# Mutations in a minibinder against a bacterial cupin domain-containing protein

The target was a bacterial cupin domain-containing protein.

Target sequence: MWGPCPPFLPKGCGISVLHGDPAQNNADIFLKVPANSILPRHWHTSAERMVLVSGELHVTYDGHRTAVLKPGTYAYGPAKLPHKAECKKGGPCILFIAFESPVDAVPSEGAPKK

Starting binder sequence: MSVEDRAVEKAVELARRYGLEPDERKLRKHIRIAHEEFKDMPDGRALMRLFLAFAFLANVKGPLPPEVAGYMGDEVAEVLEED

Backbone model:
């Protein structure tokens, strides 16, 4: 049912392709991460436009305050901007994500600038 | 017939009733996901409706107003609640 995530994402992570082809432009996906999961700092080649469908997700883009996403909350992540996230207790976080460019996720090391 | 099979049958029926061309395989996949993820949650019906509205909007050909997608999602969620 759920497809695999990149290995740096937490155990129990899943991706479902909702529309399009993730190797091509303009794919839509659902991303699931389990409750109490940490998404380590990473970036995407593409900008991402997101709506949280379930759960509560706290997202921190480098240089920005932590955003709290609840079901129905929209968020925009610019291309190549590193970010981290935490899925809180109370159920899996499921995101709708629209990508402009082919889907990727690149782990990012080092301390974020403050 | 499984509850999921009935839900898929309903989804295809609704899409065709509105003159839309459904992608049954994609709809079935996401109906199964919605059922598995949300059936035991306190707000499960509302979450299924939201999740399935996205699934309909992405996986039918033809003009689909968002409020009708929400209605379709809710109708399918109702079938999934029948045990």
């Amino acid at each position: 049912m759920w497809g695999p995530c990149p290995p740096f994402l937490p155990k129990g992570c899943g991706i479902s392709v909702l529309h399009g082809d993730p190797a091509q432009n303009n794919a839509d996906i659902f991303l699931k991460v389990p409750a109490n999961s940490i998404l380590p700092r990473h970036w995407h080649t593409s900008a991402e436009r997101m709506v949280l469908v379930s759960g509560e997700l706290h997202v921190t883009y480098d240089g920005h305050r932590t955003a709290v996403l609840k079901p129905g909350t929209y968020a925009y992540g610019p291309a190549k901007l590193p970010h981290k996230a935490e899925c809180k207790k109370g159920g899996p976080c499921i995101l709708f994500i629209a990508f402009e460019s082919p889907v990727d996720a690149v782990p990012s090391e080092g301390a974020p600038k403050k | 017939m499984s509850v999921e099979d009935r839900a898929v049958e309903k989804a295809v029926e609704l899409a065709r009733r509105y003159g839309l061309e459904p992608d049954e395989r994609k709809l079935r996949k996401h109906i199964r996901i919605a059922h598995e993820e949300f059936k035991d949650m306190p707000d499960g019906r509302a979450l299924m409706r939201l999740f399935l509205a996205f699934a309909f909007l992405a996986n039918v050909k033809g003009p689909l107003p968002p409020e009708v997608a929400g209605y379709m999602g809710d109708e399918v969620a109702e079938v999934l609640e029948e045990d």

All structures and effects on binding were computed, not measured.

## Step 1: glutamate 37 to glutamine, phenylalanine 51 to tyrosine, phenylalanine 54 to methionine

Following these mutations, predicted binding was far weaker, with no reliable pose, so the starting binder remained the working design. Binder Glu37 had hydrogen-bonded to target Trp2 and formed a salt bridge with Lys32, while both phenylalanines lay against a hydrophobic strand surface around target Phe30 and Val53. Removing the charge or burying a hydroxyl may have been costly.

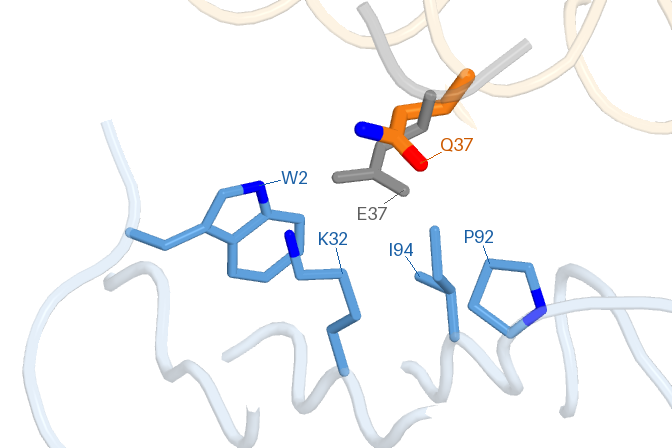
Glutamate 37 (old, gray) to glutamine (new, orange), with target Trp2, Lys32 and Ile94 in blue. These views use one predicted model apiece and draw its polar contacts as dashes; the discussion ignores those that don't recur across predictions.

## Step 2: isoleucine 33 to leucine, phenylalanine 51 to asparagine, phenylalanine 54 to isoleucine, alanine 58 to glutamate

Once mutated, the binder was expected to grip far more loosely than the working design, and could not be placed confidently. Binder Phe51 and Ala58 had touched target Phe30 and Leu18, respectively, nonpolar partners that probably suited asparagine and glutamate poorly.

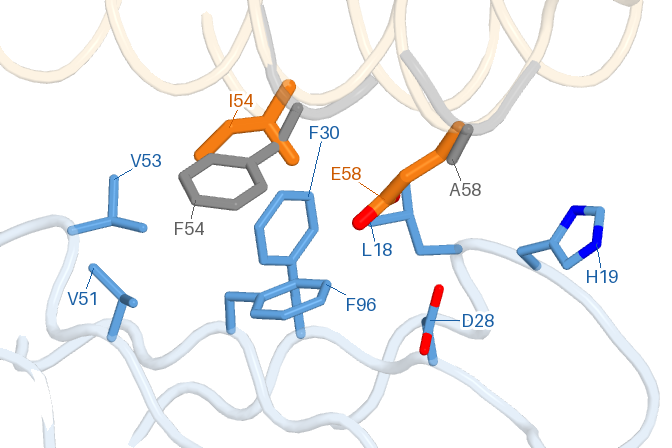
Phenylalanine 54 to isoleucine and alanine 58 to glutamate, overlaid on the earlier pose near target Leu18 and Phe30.

## Step 3: leucine 47 to alanine, phenylalanine 54 to leucine, leucine 57 to phenylalanine

Predicted affinity improved, and this variant became the working design. In the binder's third helix, Ala47 met target Val53 instead of Ser54, and Leu54 kept target Phe30 and Phe96 but lost Val51 and Val53. Binder Met41 replaced Phe38 against target Ser54, while position 57 still made no steady contact. Smaller side chains may have let the helix settle better, although no mutation was isolated.

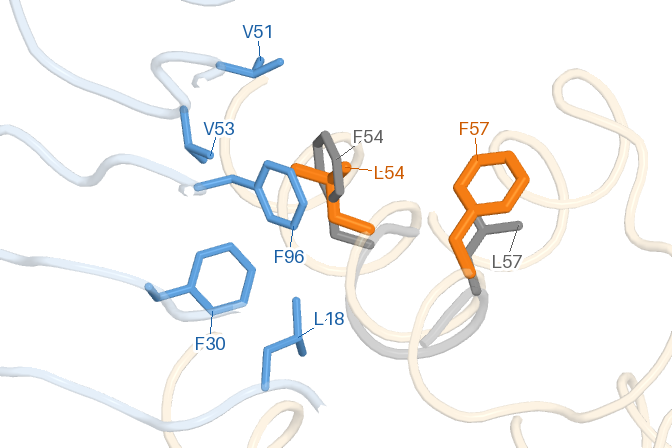
Phenylalanine 54 to leucine and leucine 57 to phenylalanine, with target Phe30 and Phe96.

## Step 4: glutamate 37 to arginine, methionine 41 to histidine, leucine 50 to tyrosine

These mutations greatly impaired predicted binding and left the pose uncertain. Arginine put a positive charge where binder Glu37 had paired with target Lys32, suggesting repulsion. Binder Met41 and Leu50, previously against target Pro92 and Val53 respectively, also became more polar.

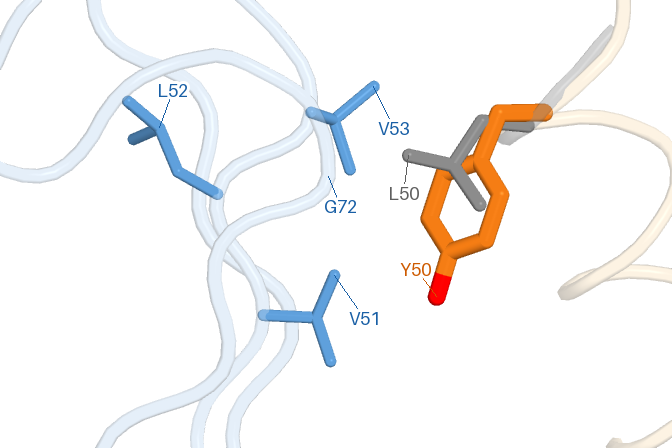
Leucine 50 to tyrosine, overlaid on the earlier pose near target Val51 and Val53.

## Step 5: leucine 50 to phenylalanine, phenylalanine 51 to methionine, leucine 54 to phenylalanine, alanine 55 to lysine

Following these changes, the modelled binder bound far more weakly, without a dependable pose. They reshaped the helix face covering target Phe30 and Val53, and added a charge where binder Ala55 had grazed target Leu18. Either could have disrupted packing.

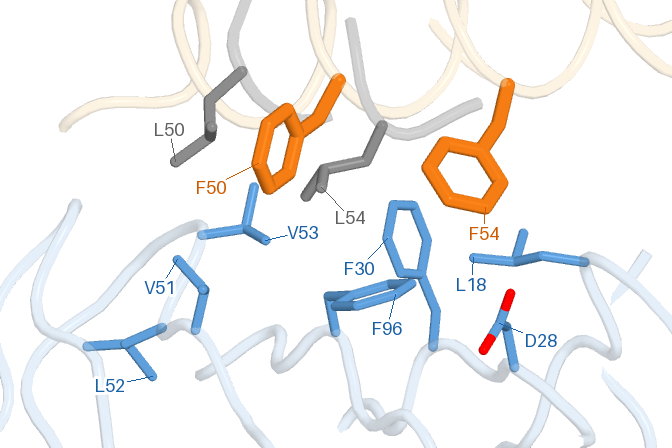
Leucines 50 and 54 to phenylalanine, with target Phe30, Val53 and Phe96.

## Step 6: histidine 30 to phenylalanine, glutamate 37 to aspartate, leucine 50 to phenylalanine

Once these were made, the predicted grip was looser than the working design's. Binder position 30 kept its packing but lost its hydrogen bond to target Ser16. The shorter Asp37 retained the hydrogen bond and salt bridge but no longer packed against target Trp2, Lys32 or Ile94. Binder Phe50 gained target Val51 while neighbouring Phe51 lost target Val53 and Ile94, possibly through crowding.

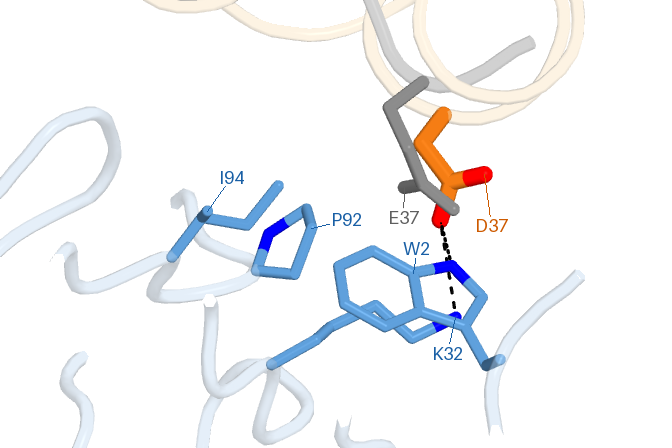
Glutamate 37 to aspartate, with target Trp2, Lys32 and Ile94.

## Step 7: alanine 47 to leucine, phenylalanine 51 to aspartate, leucine 54 to methionine

Computed affinity was severely compromised, and no trustworthy complex emerged. Binder Phe51 had covered target Phe30, Val53 and Ile94, where burying a carboxylate would probably cost hydration without supplying a charged partner.

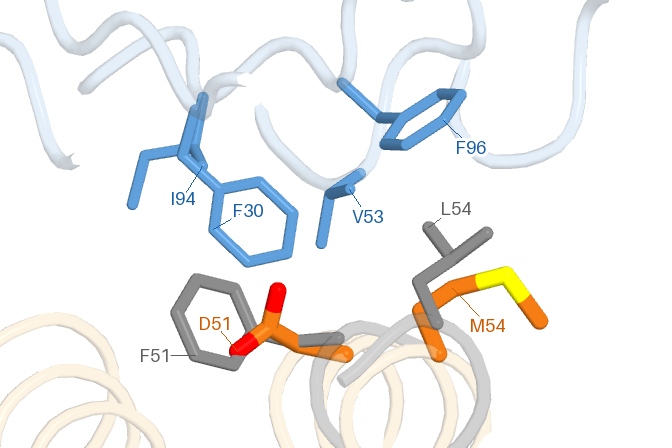
Leucine 54 to methionine and phenylalanine 51 to aspartate, overlaid on the earlier pose near target Phe30 and Ile94.

## Step 8: lysine 29 to phenylalanine, glutamate 37 to lysine, alanine 47 to leucine

This combination was predicted to impair binding greatly, leaving the binder's placement unresolved. Phenylalanine could not reproduce binder Lys29's hydrogen bond to target Ser16, and the new lysine may have repelled target Lys32.

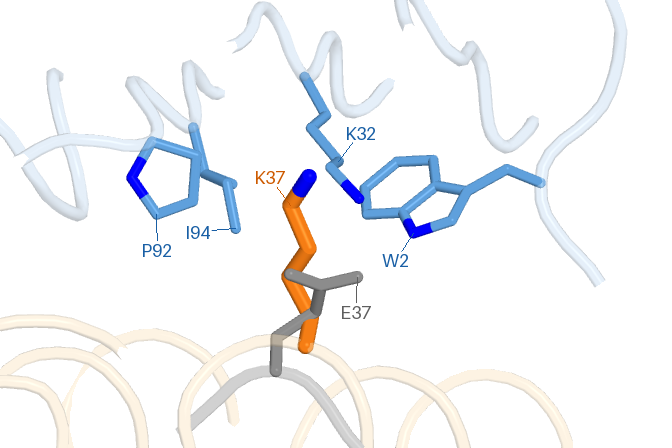
Glutamate 37 to lysine, overlaid on the earlier pose near target Trp2 and Lys32.

## Step 9: histidine 30 to arginine, glutamate 36 to methionine, glutamate 37 to lysine, leucine 50 to phenylalanine

Following these mutations, computed binding was much weaker, with no convincing pose. Binder Glu36 had only brushed target Met1, but His30 and Glu37 had supplied both hydrogen bonds and packing. The more positive second helix plausibly fitted poorly beside target Lys32.

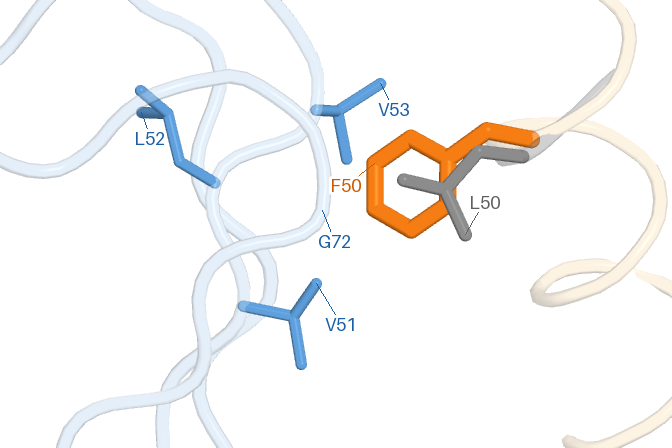
Leucine 50 to phenylalanine, overlaid on the earlier pose near target Val51 and Val53.

## Step 10: isoleucine 33 to valine, alanine 47 to threonine, alanine 55 to leucine

Once altered, the binder was expected to hold far more loosely, and its orientation was uncertain. Binder Ile33 had contacted target Met1 and Trp2, which valine might reach less well. Both alanines grew, near target Val53 and Leu18, but the old contacts did not clearly explain so large a loss.

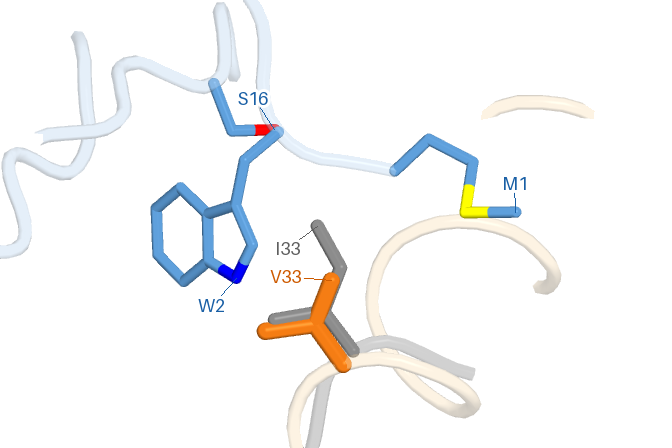
Isoleucine 33 to valine, with target Met1 and Trp2.

## Step 11: isoleucine 33 to arginine, glutamate 37 to threonine, leucine 54 to methionine

Predicted affinity fell sharply, and no reliable arrangement was found. Binder Ile33 and Glu37 had both rested against target Trp2. Charging the first while shortening and neutralizing the second probably undermined that patch.

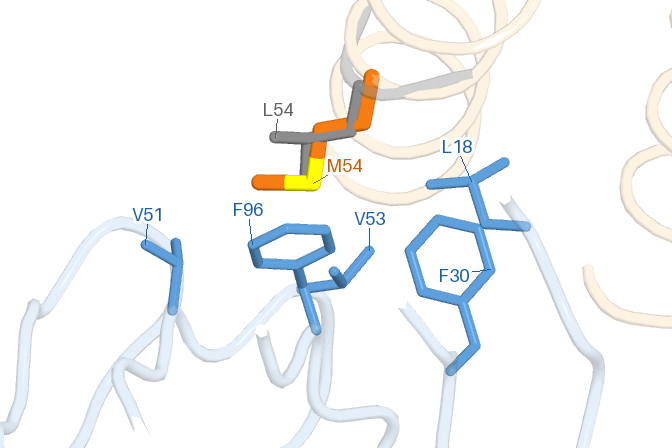
Leucine 54 to methionine, with target Phe30 and Phe96.

## Step 12: glutamate 37 to aspartate, phenylalanine 38 to tyrosine, leucine 54 to alanine

These changes greatly impaired modelled binding and gave no credible pose. Binder Glu37 and Phe38 had shared target Ile94, and Leu54 had reached target Phe30 and Phe96. Two shortened side chains and an added hydroxyl may have eroded this packing.

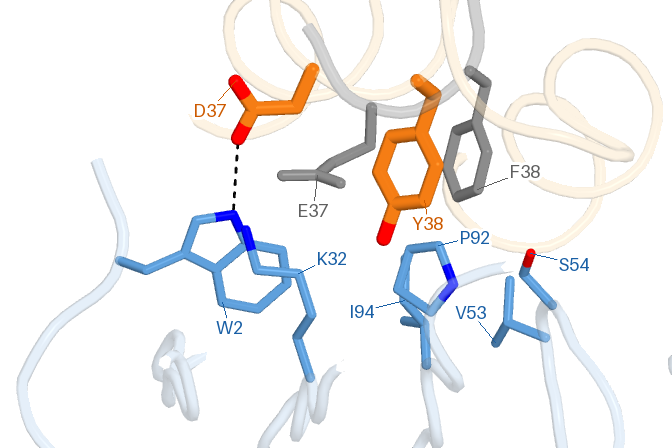
Glutamate 37 to aspartate and phenylalanine 38 to tyrosine, with target Trp2, Lys32 and Ile94.

## Step 13: arginine 17 to lysine, methionine 41 to leucine, asparagine 59 to histidine, valine 60 to threonine

Following these mutations, predicted binding was stronger, and all four entered the working design. Binder loop residue Leu41 kept target Pro92 but lost Ser54, while His59 packed against target Leu18 in place of asparagine's hydrogen bond to its backbone. Binder positions 17 and 60 made no steady contact. Hydrogen bonds to target Val17 and His19 also disappeared, so the contacts did not readily explain the gain.

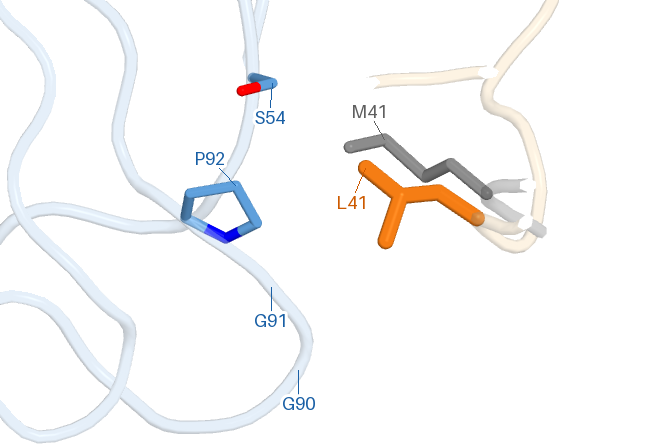
Methionine 41 to leucine, with target Ser54 and Pro92.

## Step 14: leucine 41 to isoleucine, phenylalanine 51 to asparagine, alanine 55 to valine

Once these were introduced, the computed grip was far looser than the new working design's, with no secure placement. As in step 2, a small, polar asparagine probably could not replace binder Phe51's ring against target Phe30, Val53 and Ile94.

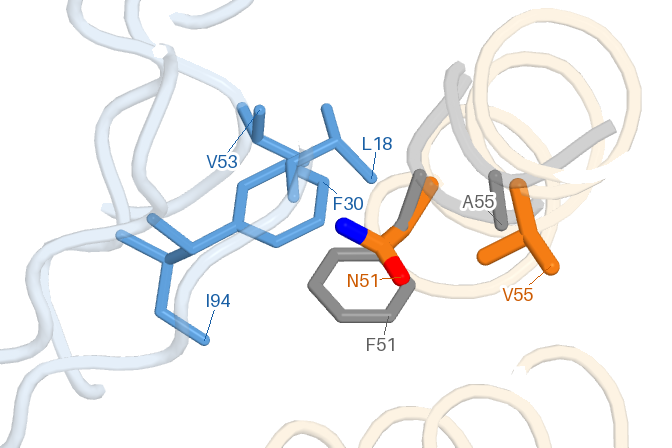
Phenylalanine 51 to asparagine and alanine 55 to valine, overlaid on the earlier pose near target Leu18 and Phe30.

## Step 15: glutamate 37 to lysine, phenylalanine 38 to leucine, leucine 41 to glutamate

Expected affinity was heavily compromised, and the complex could not be modelled confidently. Charge reversal beside target Lys32 was again a plausible cause, alongside a smaller side chain against target Ile94 and a new charge by Pro92.

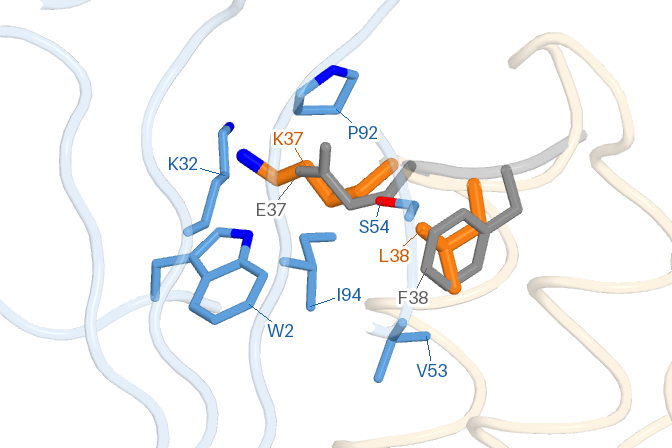
Glutamate 37 to lysine and phenylalanine 38 to leucine, overlaid on the earlier pose near target Lys32 and Ile94.

## Step 16: glutamate 37 to valine, leucine 50 to glutamate, alanine 58 to methionine

This set was predicted to weaken binding greatly, leaving the pose in doubt. Valine could not form binder Glu37's polar bonds, glutamate brought charge toward target Val53, and methionine may have crowded target Leu18.

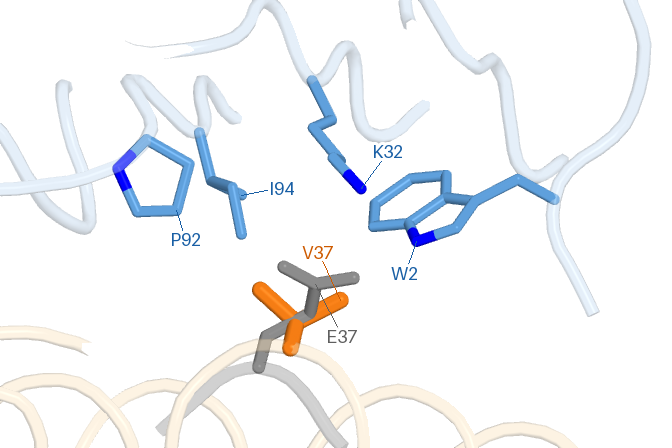
Glutamate 37 to valine, overlaid on the earlier pose near target Trp2 and Lys32.

## Step 17: aspartate 23 to asparagine, aspartate 43 to asparagine, glycine 73 to alanine

Following these mutations, the binder was predicted to bind more strongly, and all three were kept. None of these positions contacted the target steadily before or after, although binder Lys29 gained a hydrogen bond to the backbone of target Val17. Neutralizing two loop charges or stabilizing the fourth helix with alanine may have helped indirectly.

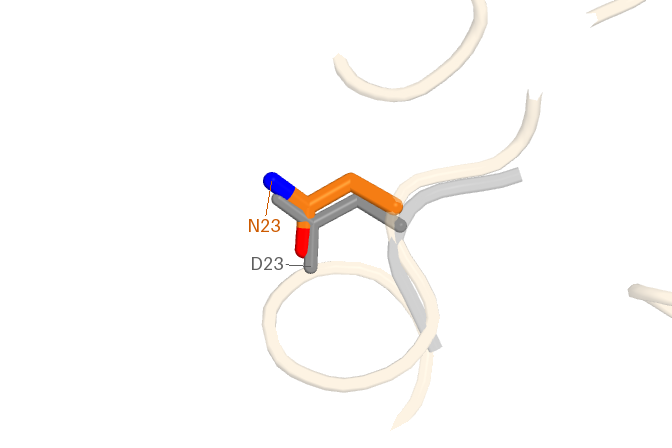
Aspartate 23 to asparagine, with no target residue close enough to draw.

## The final design and the target's preferences

The best design combined steps 3, 13 and 17. It had a confidently modelled interface and far stronger predicted binding than the start.

Final binder sequence: MSVEDRAVEKAVELARKYGLEPNERKLRKHIRIAHEEFKDLPNGRAAMRLFLALAFFAHTKGPLPPEVAGYMADEVAEVLEED

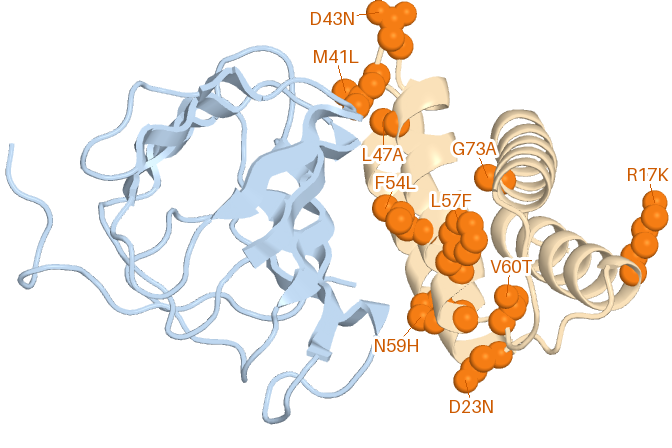
The final complex, with the target pale blue, the binder pale orange and side chains differing from the start as orange spheres.

The predictions favored a second helix combining polar bonds with packing. Binder Glu37 offered both charge and reach toward target Trp2, Lys32 and Ile94, while Lys29 and His30 hydrogen-bonded to target Val17 and Ser16, respectively. Hydrophobic Ile33 and Phe38 covered target Trp2 and Ile94.

On the third helix, they favored a largely nonpolar face: aromatic Phe51 against target Phe30, Val53 and Ile94, flanked by small Ala47 and aliphatic Leu50 and Leu54, with Ala58 and His59 against target Leu18.

They disfavored every variant that replaced binder Glu37, Leu50 or Phe51, or enlarged Ala55. Positive charge near target Lys32 and charged groups on the hydrophobic strand surface appeared best avoided. Because mutations always came in groups, each positional preference remained an inference.